# Exploring a minibinder interface on a MarR-type protein

The target, an HTH marR-type domain-containing protein from Secundilactobacillus collinoides: MDISRLIRNLNIVVRTLKRQINGPMNKLGLNDSNYYMVLRVYDQPGITQEELSMDMKRERSLVTKSVNKLIKSNWIKVKNDDTDKRVLHLYPTELAREHHTELMGILRDNNETGLEMLTSTEKTMFLQLLQKITDAMDDRP

The starting design, a 66-residue minibinder: SPFSKEIQALAKALARYVAFAEFVAEHPDSDDDEFSSQIAKFNFDFIDFLENLIEELEEEEEEEES

Co-folded model of the target and the binder:
């Protein structure tokens, strides 16, 4: 396997996937780094900032910065815990609720068309290779 | 092989991708919250995984060239 070519191709995939998220998300003031926070908080109102950081496997300081921006743009609101003031609980806003279906539509559309740089033949071959690889892994002891 | 760990990680990611594709196919047009949560989580994790894999491959490539 040509590793340099693999690295190049993976970078193209990542850049394409991010562009497909950022295009429509940027129109809502969101991006590929923070849209998930909005959706995760919507899914579990009251999730703590620490729990969100663990779910994303991201440093707490980076999550804090992103959450603060989302609070300023009215996507998330925050409440201190009643007993431990260092604990922050996150809740969806009316903005988040109003746009939830639109946000999910963007992701569903991307899942259906996420490899648009591939021709139809290449997409078919890619899926066949995934099936072949999966079958080989099931045979491993 | 110096890339054995990275190749195993790629194989695991491809297995997850096939499983996710099957999950989405089994829930066409579903709008329930659990399905939505899984779509959101997968989309975030998949890009994150690919970025980490690229970083690991780049590190292995640099070590071989030095």
């Amino acid at each position: 396997m040509d590793i340099s070519r693999l690295i190049r191709n993976l970078n193209i995939v990542v850049r394409t996937l991010k562009r497909q998220i950022n295009g429509p998300m940027n129109k809502l003031g969101l991006n590929d780094s923070n849209y998930y926070m909005v959706l995760r908080v919507y899914d579990q109102p009251g999730i703590t900032q620490e729990e969100l950081s663990m779910d994303m496997k991201r440093e707490r300081s980076l999550v804090t910065k992103s959450v603060n921006k989302l609070i300023k743009s009215n996507w998330i609101k925050v409440k201190n815990d009643d007993t431990d003031k260092r604990v922050l609980h996150l809740y969806p806003t009316e903005l988040a609720r109003e746009h939830h279906t639109e946000l999910m539509g963007i992701l569903r559309d991307n899942n259906e068309t996420g490899l648009e740089m591939l021709t139809s033949t290449e997409k078919t071959m890619f899926l066949q290779l995934l099936q072949k690889i999966t079958d080989a892994m099931d045979d491993r002891p | 092989s110096p890339f054995s760990k990275e190749i195993q990680a790629l194989a695991k990611a491809l297995a997850r991708y096939v499983a996710f594709a099957e999950f989405v196919a089994e829930h066409p047009d579903s709008d329930d919250d659990e399905f939505s949560s899984q779509i959101a989580k997968f989309n975030f994790d998949f890009i994150d995984f690919l970025e980490n894999l690229i970083e690991e491959l780049e590190e292995e490539e640099e070590e071989e060239e030095s």

The site was mostly helical. The binder's helix 2 ran from target Met104 and Arg108, past Tyr36, and along Leu17, Val14, Leu10 and Ile7, with salt bridges beside this largely hydrophobic track. Helix 1 reached target Ile3, Asn111 and Leu130.

All structures and outcomes here came from computer predictions, not experiments. Each variant was compared with the reference, the best design up to that point, and every mutation was in the binder.

## Helix 2 around target Tyr36

The first variant changed Lys41 to Tyr. The lysine had rested on target Tyr36 and held Asp55 through a salt bridge and a backbone hydrogen bond. Predicted affinity decreased. The tyrosine kept the Tyr36 contact and hydrogen-bonded to target Arg40, which apparently did not make up for losing Asp55.

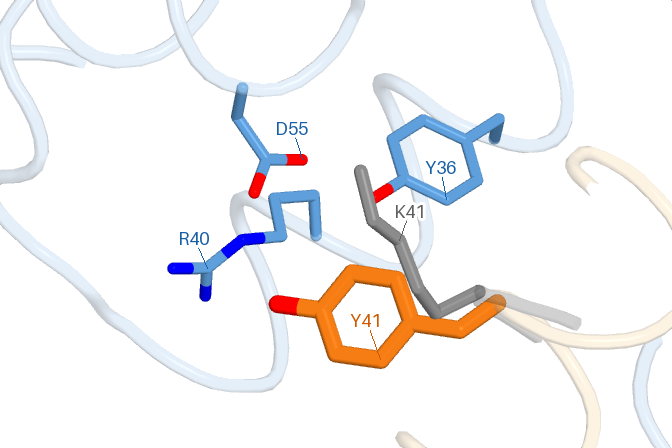
Lys41 to Tyr near target Tyr36, Arg40 and Asp55, with the old side chain gray, the new one orange and target residues blue. These views use one predicted model apiece and draw its polar contacts as dashes; the discussion ignores those that don't recur across predictions.

Next came Phe3 to Val, Ala40 to Glu and Glu58 to Gln. The original residues had touched target Ile3, Tyr36 and Leu39, and Ile7, respectively. This combination came out behind in the prediction. Val3 met target Met137 instead, Gln58 stayed on Ile7, and Glu40 reached Met104 but lay close to Asp43. Repulsion between those acids was one plausible cause, though it was not isolated.

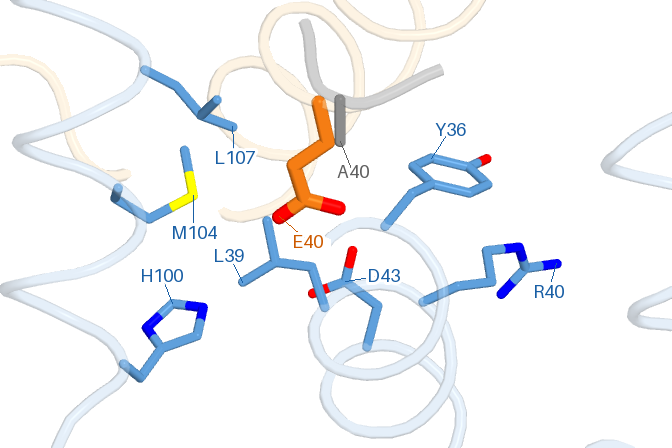
Ala40 to Glu among target Tyr36, Leu39, Asp43 and Met104.

Phe44, which lay against target Tyr36 and Met56, was changed to Lys. The modelled affinity fell. Lysine kept both neighbours and hydrogen-bonded to the Met56 backbone, but a thin, charged chain probably covered this hydrophobic patch less well than a ring.

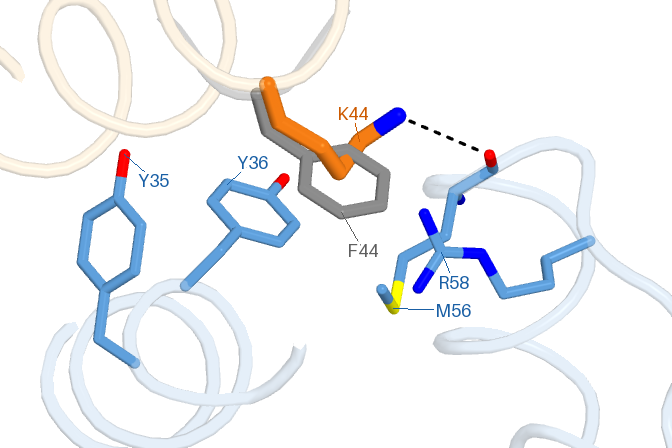
Phe44 to Lys beside target Tyr36, Met56 and Arg58.

Another variant combined Asn43 to Glu, Phe44 to Leu and Leu57 to Val. Asn43 had touched target Leu107 and hydrogen-bonded to Asn111, Phe44 had covered Tyr36 and Met56, and Leu57 had met Leu6 and Ile7. Predicted affinity decreased sharply. Glu43 traded its partners for target Ile21, the smaller side chains lost Met56 and Leu6, and the Lys41 salt bridge disappeared. Any of these losses could have contributed.

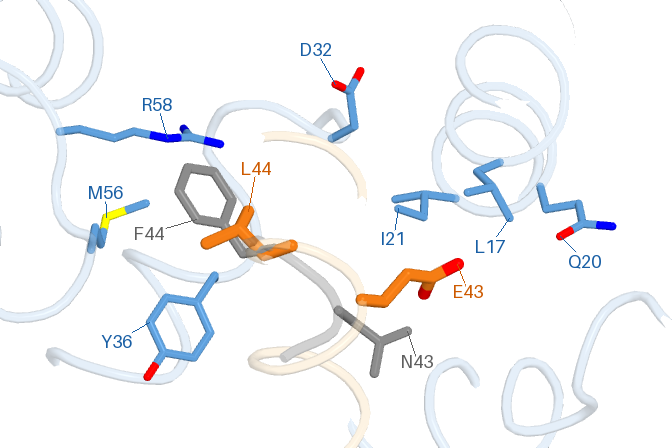
Phe44 to Leu and Asn43 to Glu, with target Ile21, Tyr36 and Met56.

Ser36, in contact with target Met104, became Asp. The prediction was about level with the reference. Aspartate kept that contact and added a hydrogen bond to target His100 and a salt bridge with Arg108. These may only have repaid the cost of taking a charge out of water.

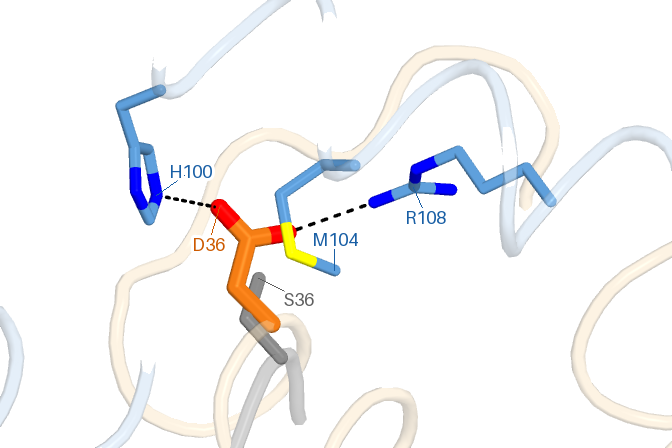
Ser36 to Asp near target His100, Met104 and Arg108.

## Hydrophobic surfaces under both helices

Leu10 to Tyr, Ile47 to Leu and Leu50 to Trp were tested together. Binder Leu10 had grazed target Leu6, while Ile47 had sat on Leu17 and Lys18, and Leu50 on Val14. The variant came out far behind in the prediction, and its pose shifted. Tyr10 met target Leu10 and Asn11, Leu47 left Leu17 for Ile21 and Asp32, and Trp50 spread onto Lys18. Binder Ile54 lost its partners, suggesting that the added bulk had displaced the helices.

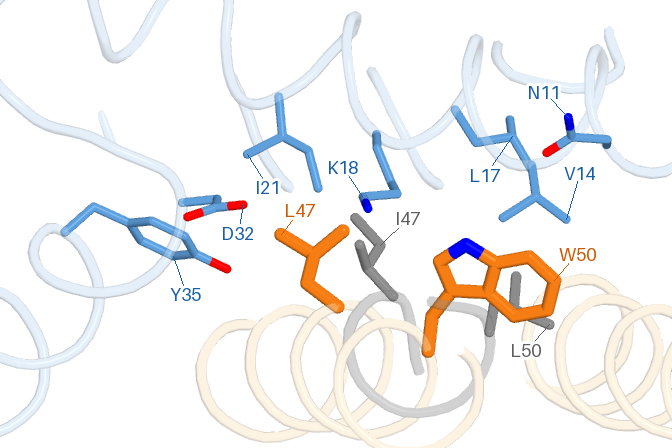
Ile47 to Leu and Leu50 to Trp by target Val14, Leu17, Lys18 and Ile21.

On helix 1, Val18 had only brushed target Leu130 and was replaced by Gln. Computed affinity dropped. The glutamine lay against target Leu127, where its polar amide was probably a poor match for a hydrophobic surface.

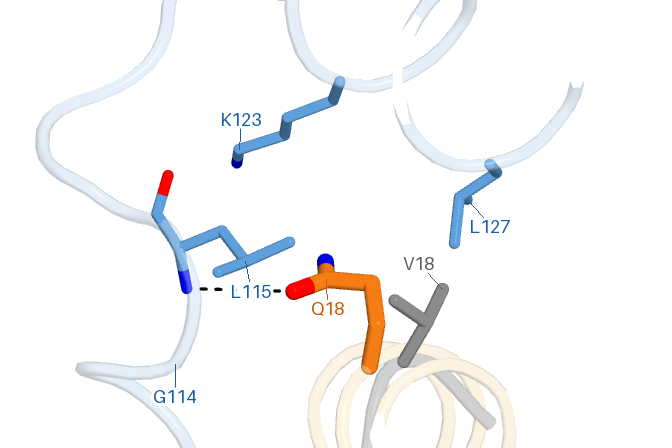
Val18 to Gln near target Leu115 and Leu127, with the old binder laid onto the new pose.

The next set was Leu14 to Phe, Ala40 to Gln and Glu61 to Asp. Leu14 had touched target Leu130, Ala40 had faced Tyr36 and Leu39, and Glu61 had touched Ile7 and hydrogen-bonded to Ser4. A large decrease in predicted affinity followed. Phe14 added target Val13 and Phe126, Gln40 hydrogen-bonded to Asp43, and Asp61 gave up its partners for Ile3. Crowding was possible, but the contacts did not explain so large a loss.

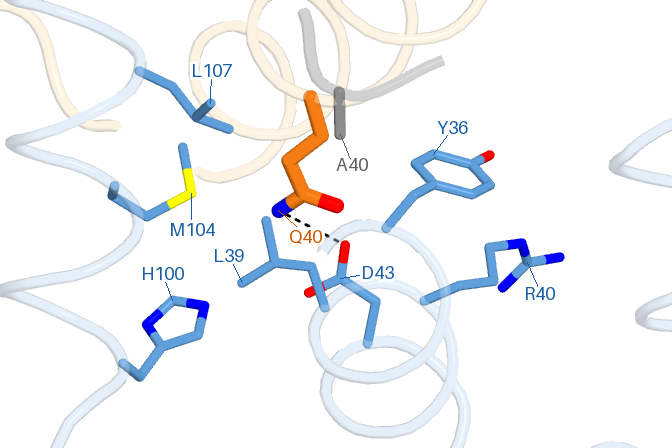
Ala40 to Gln among target Tyr36, Leu39, Asp43 and Met104.

## Polar contacts and packing along the helices

Asn43, the neighbour of target Leu107 and Asn111, was changed to Thr on its own. Predicted affinity was essentially unchanged. Threonine lost the Leu107 contact but kept the hydrogen bond to Asn111, so a small hydroxyl seemed able to stand in for the amide.

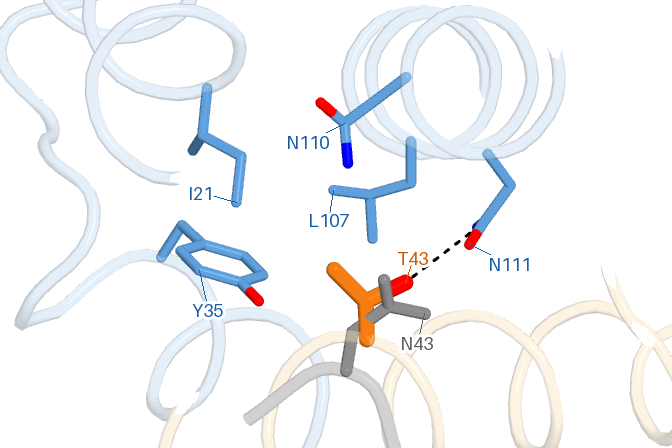
Asn43 to Thr beside target Leu107, Asn110 and Asn111.

Ala40 to Glu was then paired with Glu51 to Ala and Glu58 to Arg. Ala40 had faced target Tyr36 and Leu39, Glu51 had touched Val14 and formed a salt bridge with Lys18, and Glu58 had rested on Ile7. The prediction put this variant far behind. Arg58 of the binder stayed on Ile7, but Glu40 again approached target Asp43 and Ala51 could not pair with Lys18. The two electrostatic changes may have added up.

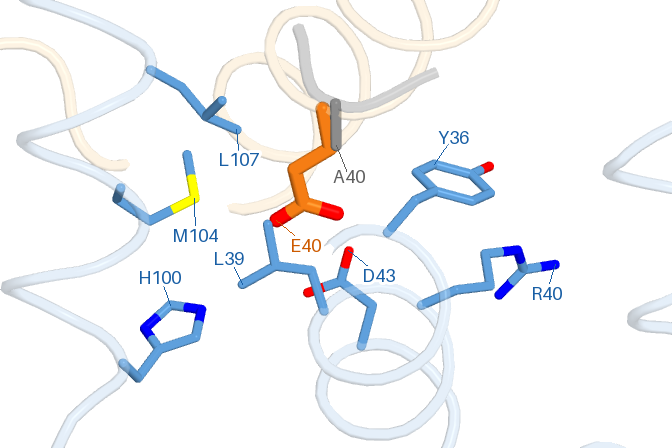
Ala40 to Glu with target Tyr36, Leu39, Arg40 and Asp43.

A single mutation, Glu51 to Tyr, replaced the same partner of target Val14 and Lys18. Predicted affinity declined. The ring made little contact with Val14 and the salt bridge was gone, which suggested that the charge mattered more than side-chain size.

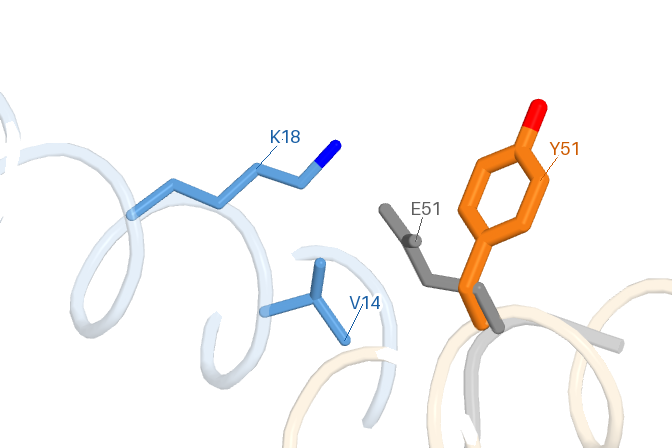
Glu51 to Tyr next to target Val14 and Lys18.

Ala11 to Leu, Ile39 to Asp and Leu50 to Val followed. Ala11 had just reached target Met137, Ile39 had nestled among Met104, Leu107 and Arg108, and Leu50 had covered Val14. Predicted affinity decreased steeply, and the binder could not be placed with confidence. A charge at the largely hydrophobic Ile39 site was a reasonable suspect, but there were no reliable contacts to check.

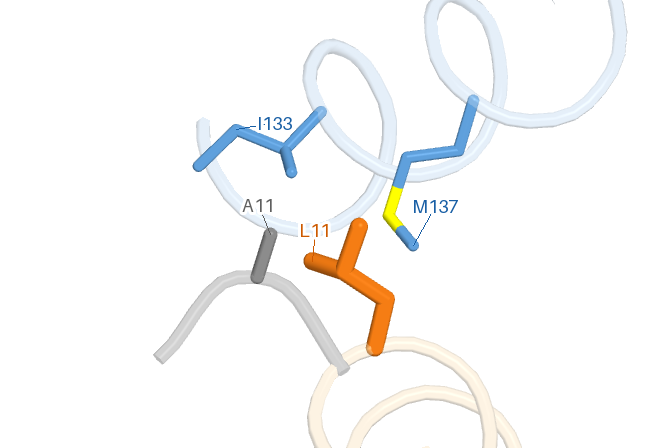
Ala11 to Leu near target Ile133 and Met137, with the variant laid onto the earlier design's pose.

Ser37, which hydrogen-bonded to target Asp43, became Lys. This came out behind in the prediction. Despite the opposite charges, lysine only leaned on Asp43 and formed no salt bridge. The short serine was probably better placed to bond with it.

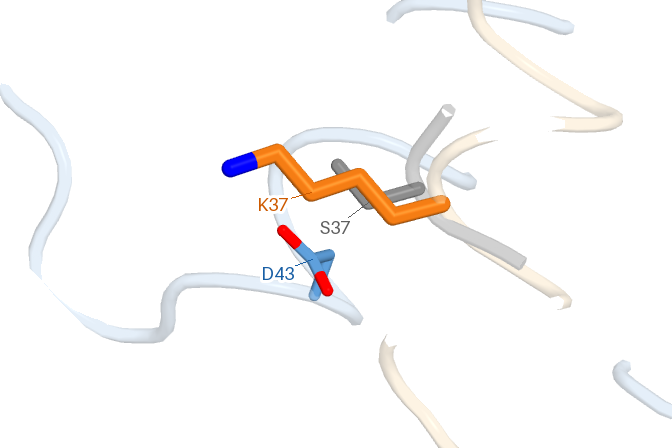
Ser37 to Lys beside target Asp43.

## Around target Asn110 and Asn111

Tyr17 on helix 1 had made only glancing contact with target Leu115 and was mutated to Arg. Predicted affinity increased, and this variant became the reference. Arginine lay against target Asn111 and hydrogen-bonded to the backbone of Asn110, Asn111 and Thr113, where a helix gives way to a loop. Free carbonyls at a helix end suit a positive hydrogen-bond donor, which likely explained the gain. Binder Asn43 also picked up bonds to target Tyr35 and Asn110.

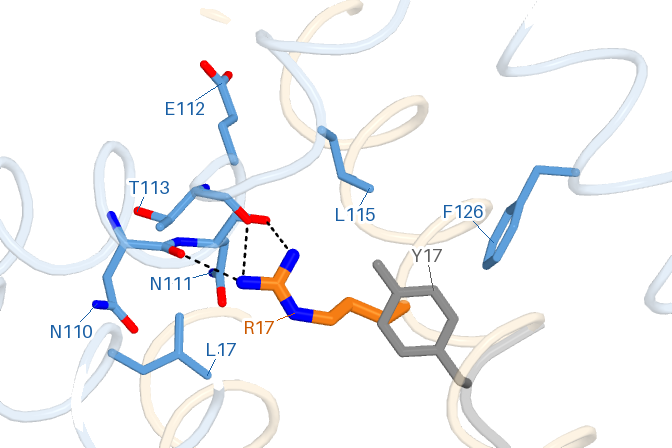
Tyr17 to Arg by target Asn110, Asn111, Thr113 and Leu115.

On that background came Arg17 to Tyr, Val24 to Asp and Glu61 to Lys. Arg17 had held the target backbone, Val24 had skimmed Arg108, and Glu61 had hydrogen-bonded to Ser4. Modelled affinity fell a long way. Asp24 formed a salt bridge with target Arg108 and Lys61 kept a bond to Ser4, but Tyr17 returned to Leu115 without the backbone bonds. Undoing the arginine probably accounted for part of the loss.

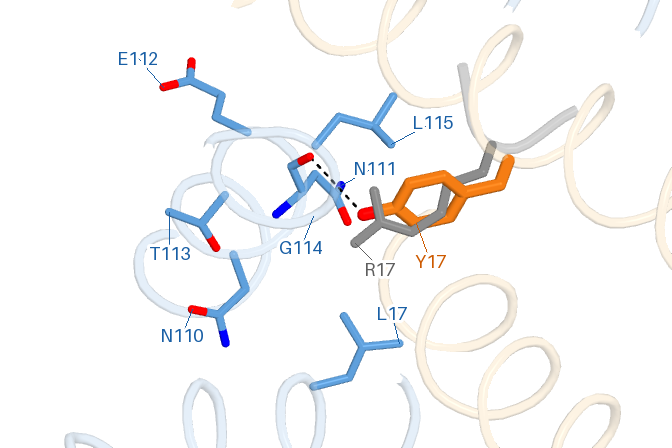
Arg17 to Tyr by target Asn110, Asn111, Thr113 and Leu115.

The following variant carried Ala13 to Gly, Asn43 to Thr and Glu61 to Leu. Ala13 had no consistent target contact, Asn43 had touched Leu107 and bonded to Tyr35, Asn110 and Asn111, and Glu61 had bonded to Ser4. It came out ahead in the prediction and became the reference, keeping Arg17. Gly13 remained clear of the target, Thr43 touched Leu107 and Asn110 while bonding to Asn111, and Leu61 rested on Ser4. Binder Leu10 and Ala11 gained contact with target Leu6 and Ile133. Helix 1 may have settled differently, but no single mutation could be credited, and Thr43 alone had earlier been neutral.

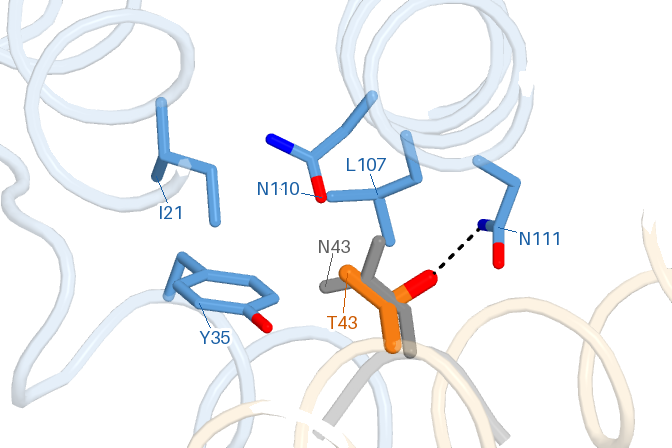
Asn43 to Thr among target Tyr35, Leu107, Asn110 and Asn111.

Thr43, with its contacts to target Leu107, Asn110 and Asn111, was then changed to Glu. Predicted affinity decreased. Glutamate only brushed those residues and lost the Asn111 hydrogen bond, as it had in the earlier combination. The site seemed to prefer a short, neutral polar group.

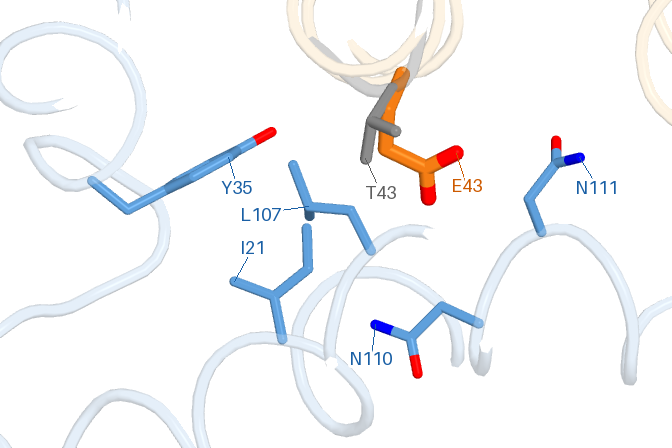
Thr43 to Glu among target Tyr35, Leu107, Asn110 and Asn111.

## The edges of the interface

Binder Ile7, which had no lasting contact with the target, became His. The prediction placed it behind the reference. Histidine reached target Leu6, but binder Phe3 lost Ile3 and Leu14 lost Leu130, so the ring may have disturbed the seating of helix 1.

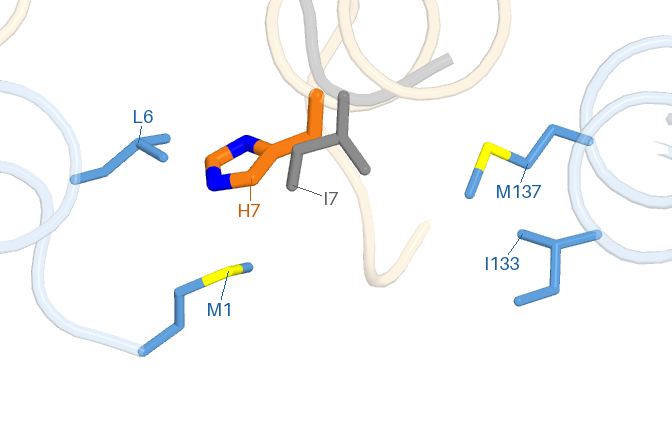
Ile7 to His near target Met1, Leu6, Ile133 and Met137.

Asp48, which formed a salt bridge with target Arg58, was changed to Asn. Predicted affinity held about steady, and the reference was retained. Asparagine found no regular partner, suggesting that this salt bridge to a loop had contributed little.

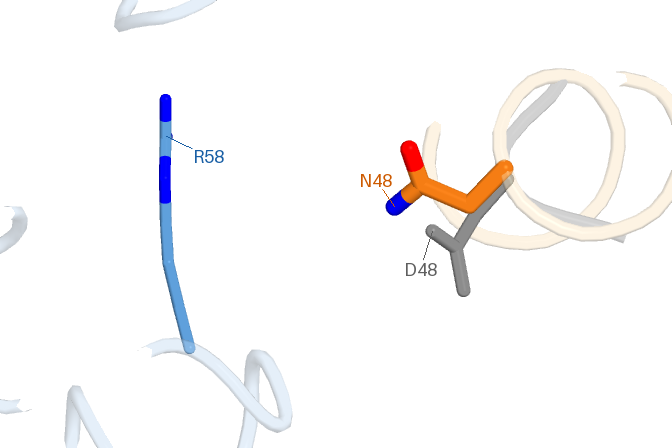
Asp48 to Asn beside target Arg58.

## What this target wants

The best design carried Ala13 to Gly, Tyr17 to Arg, Asn43 to Thr and Glu61 to Leu. It came out far ahead of the start in the prediction, with a confidently modelled interface.

Its sequence: SPFSKEIQALAKGLARRVAFAEFVAEHPDSDDDEFSSQIAKFTFDFIDFLENLIEELEEELEEEES

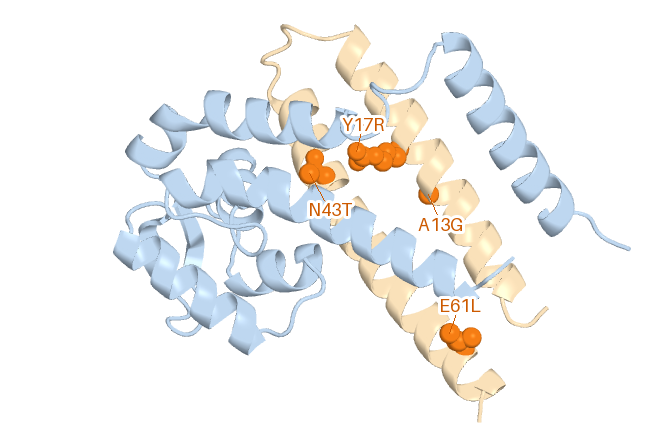
The whole final complex, with the target pale blue, the binder pale orange and side chains that differ from the start as orange spheres.

The predictions favored a hydrophobic core: binder Phe44 against target Tyr36 and Met56, and nonpolar Val18 near Leu127. Binder Leu14, Ile39, Ala40, Ile47 and Leu50 also carried the interface, although they were changed only in combinations, all of which fared worse.

Around that core, the predictions favored Arg17 reaching the target backbone from Asn110 to Thr113, and Thr or Asn at position 43 facing Asn111. They also preferred Ser37 by target Asp43, Lys41 by Asp55 and Glu51 by Lys18. Positions 36 and 48 tolerated the polar swaps tried.

The predictions argued against charged residues at positions 43 and 44, and against trading the salt bridges at 41 and 51 for aromatic rings. More tentatively, they disfavored an acid at 39 or 40 and extra bulk at 7, 10 or 50.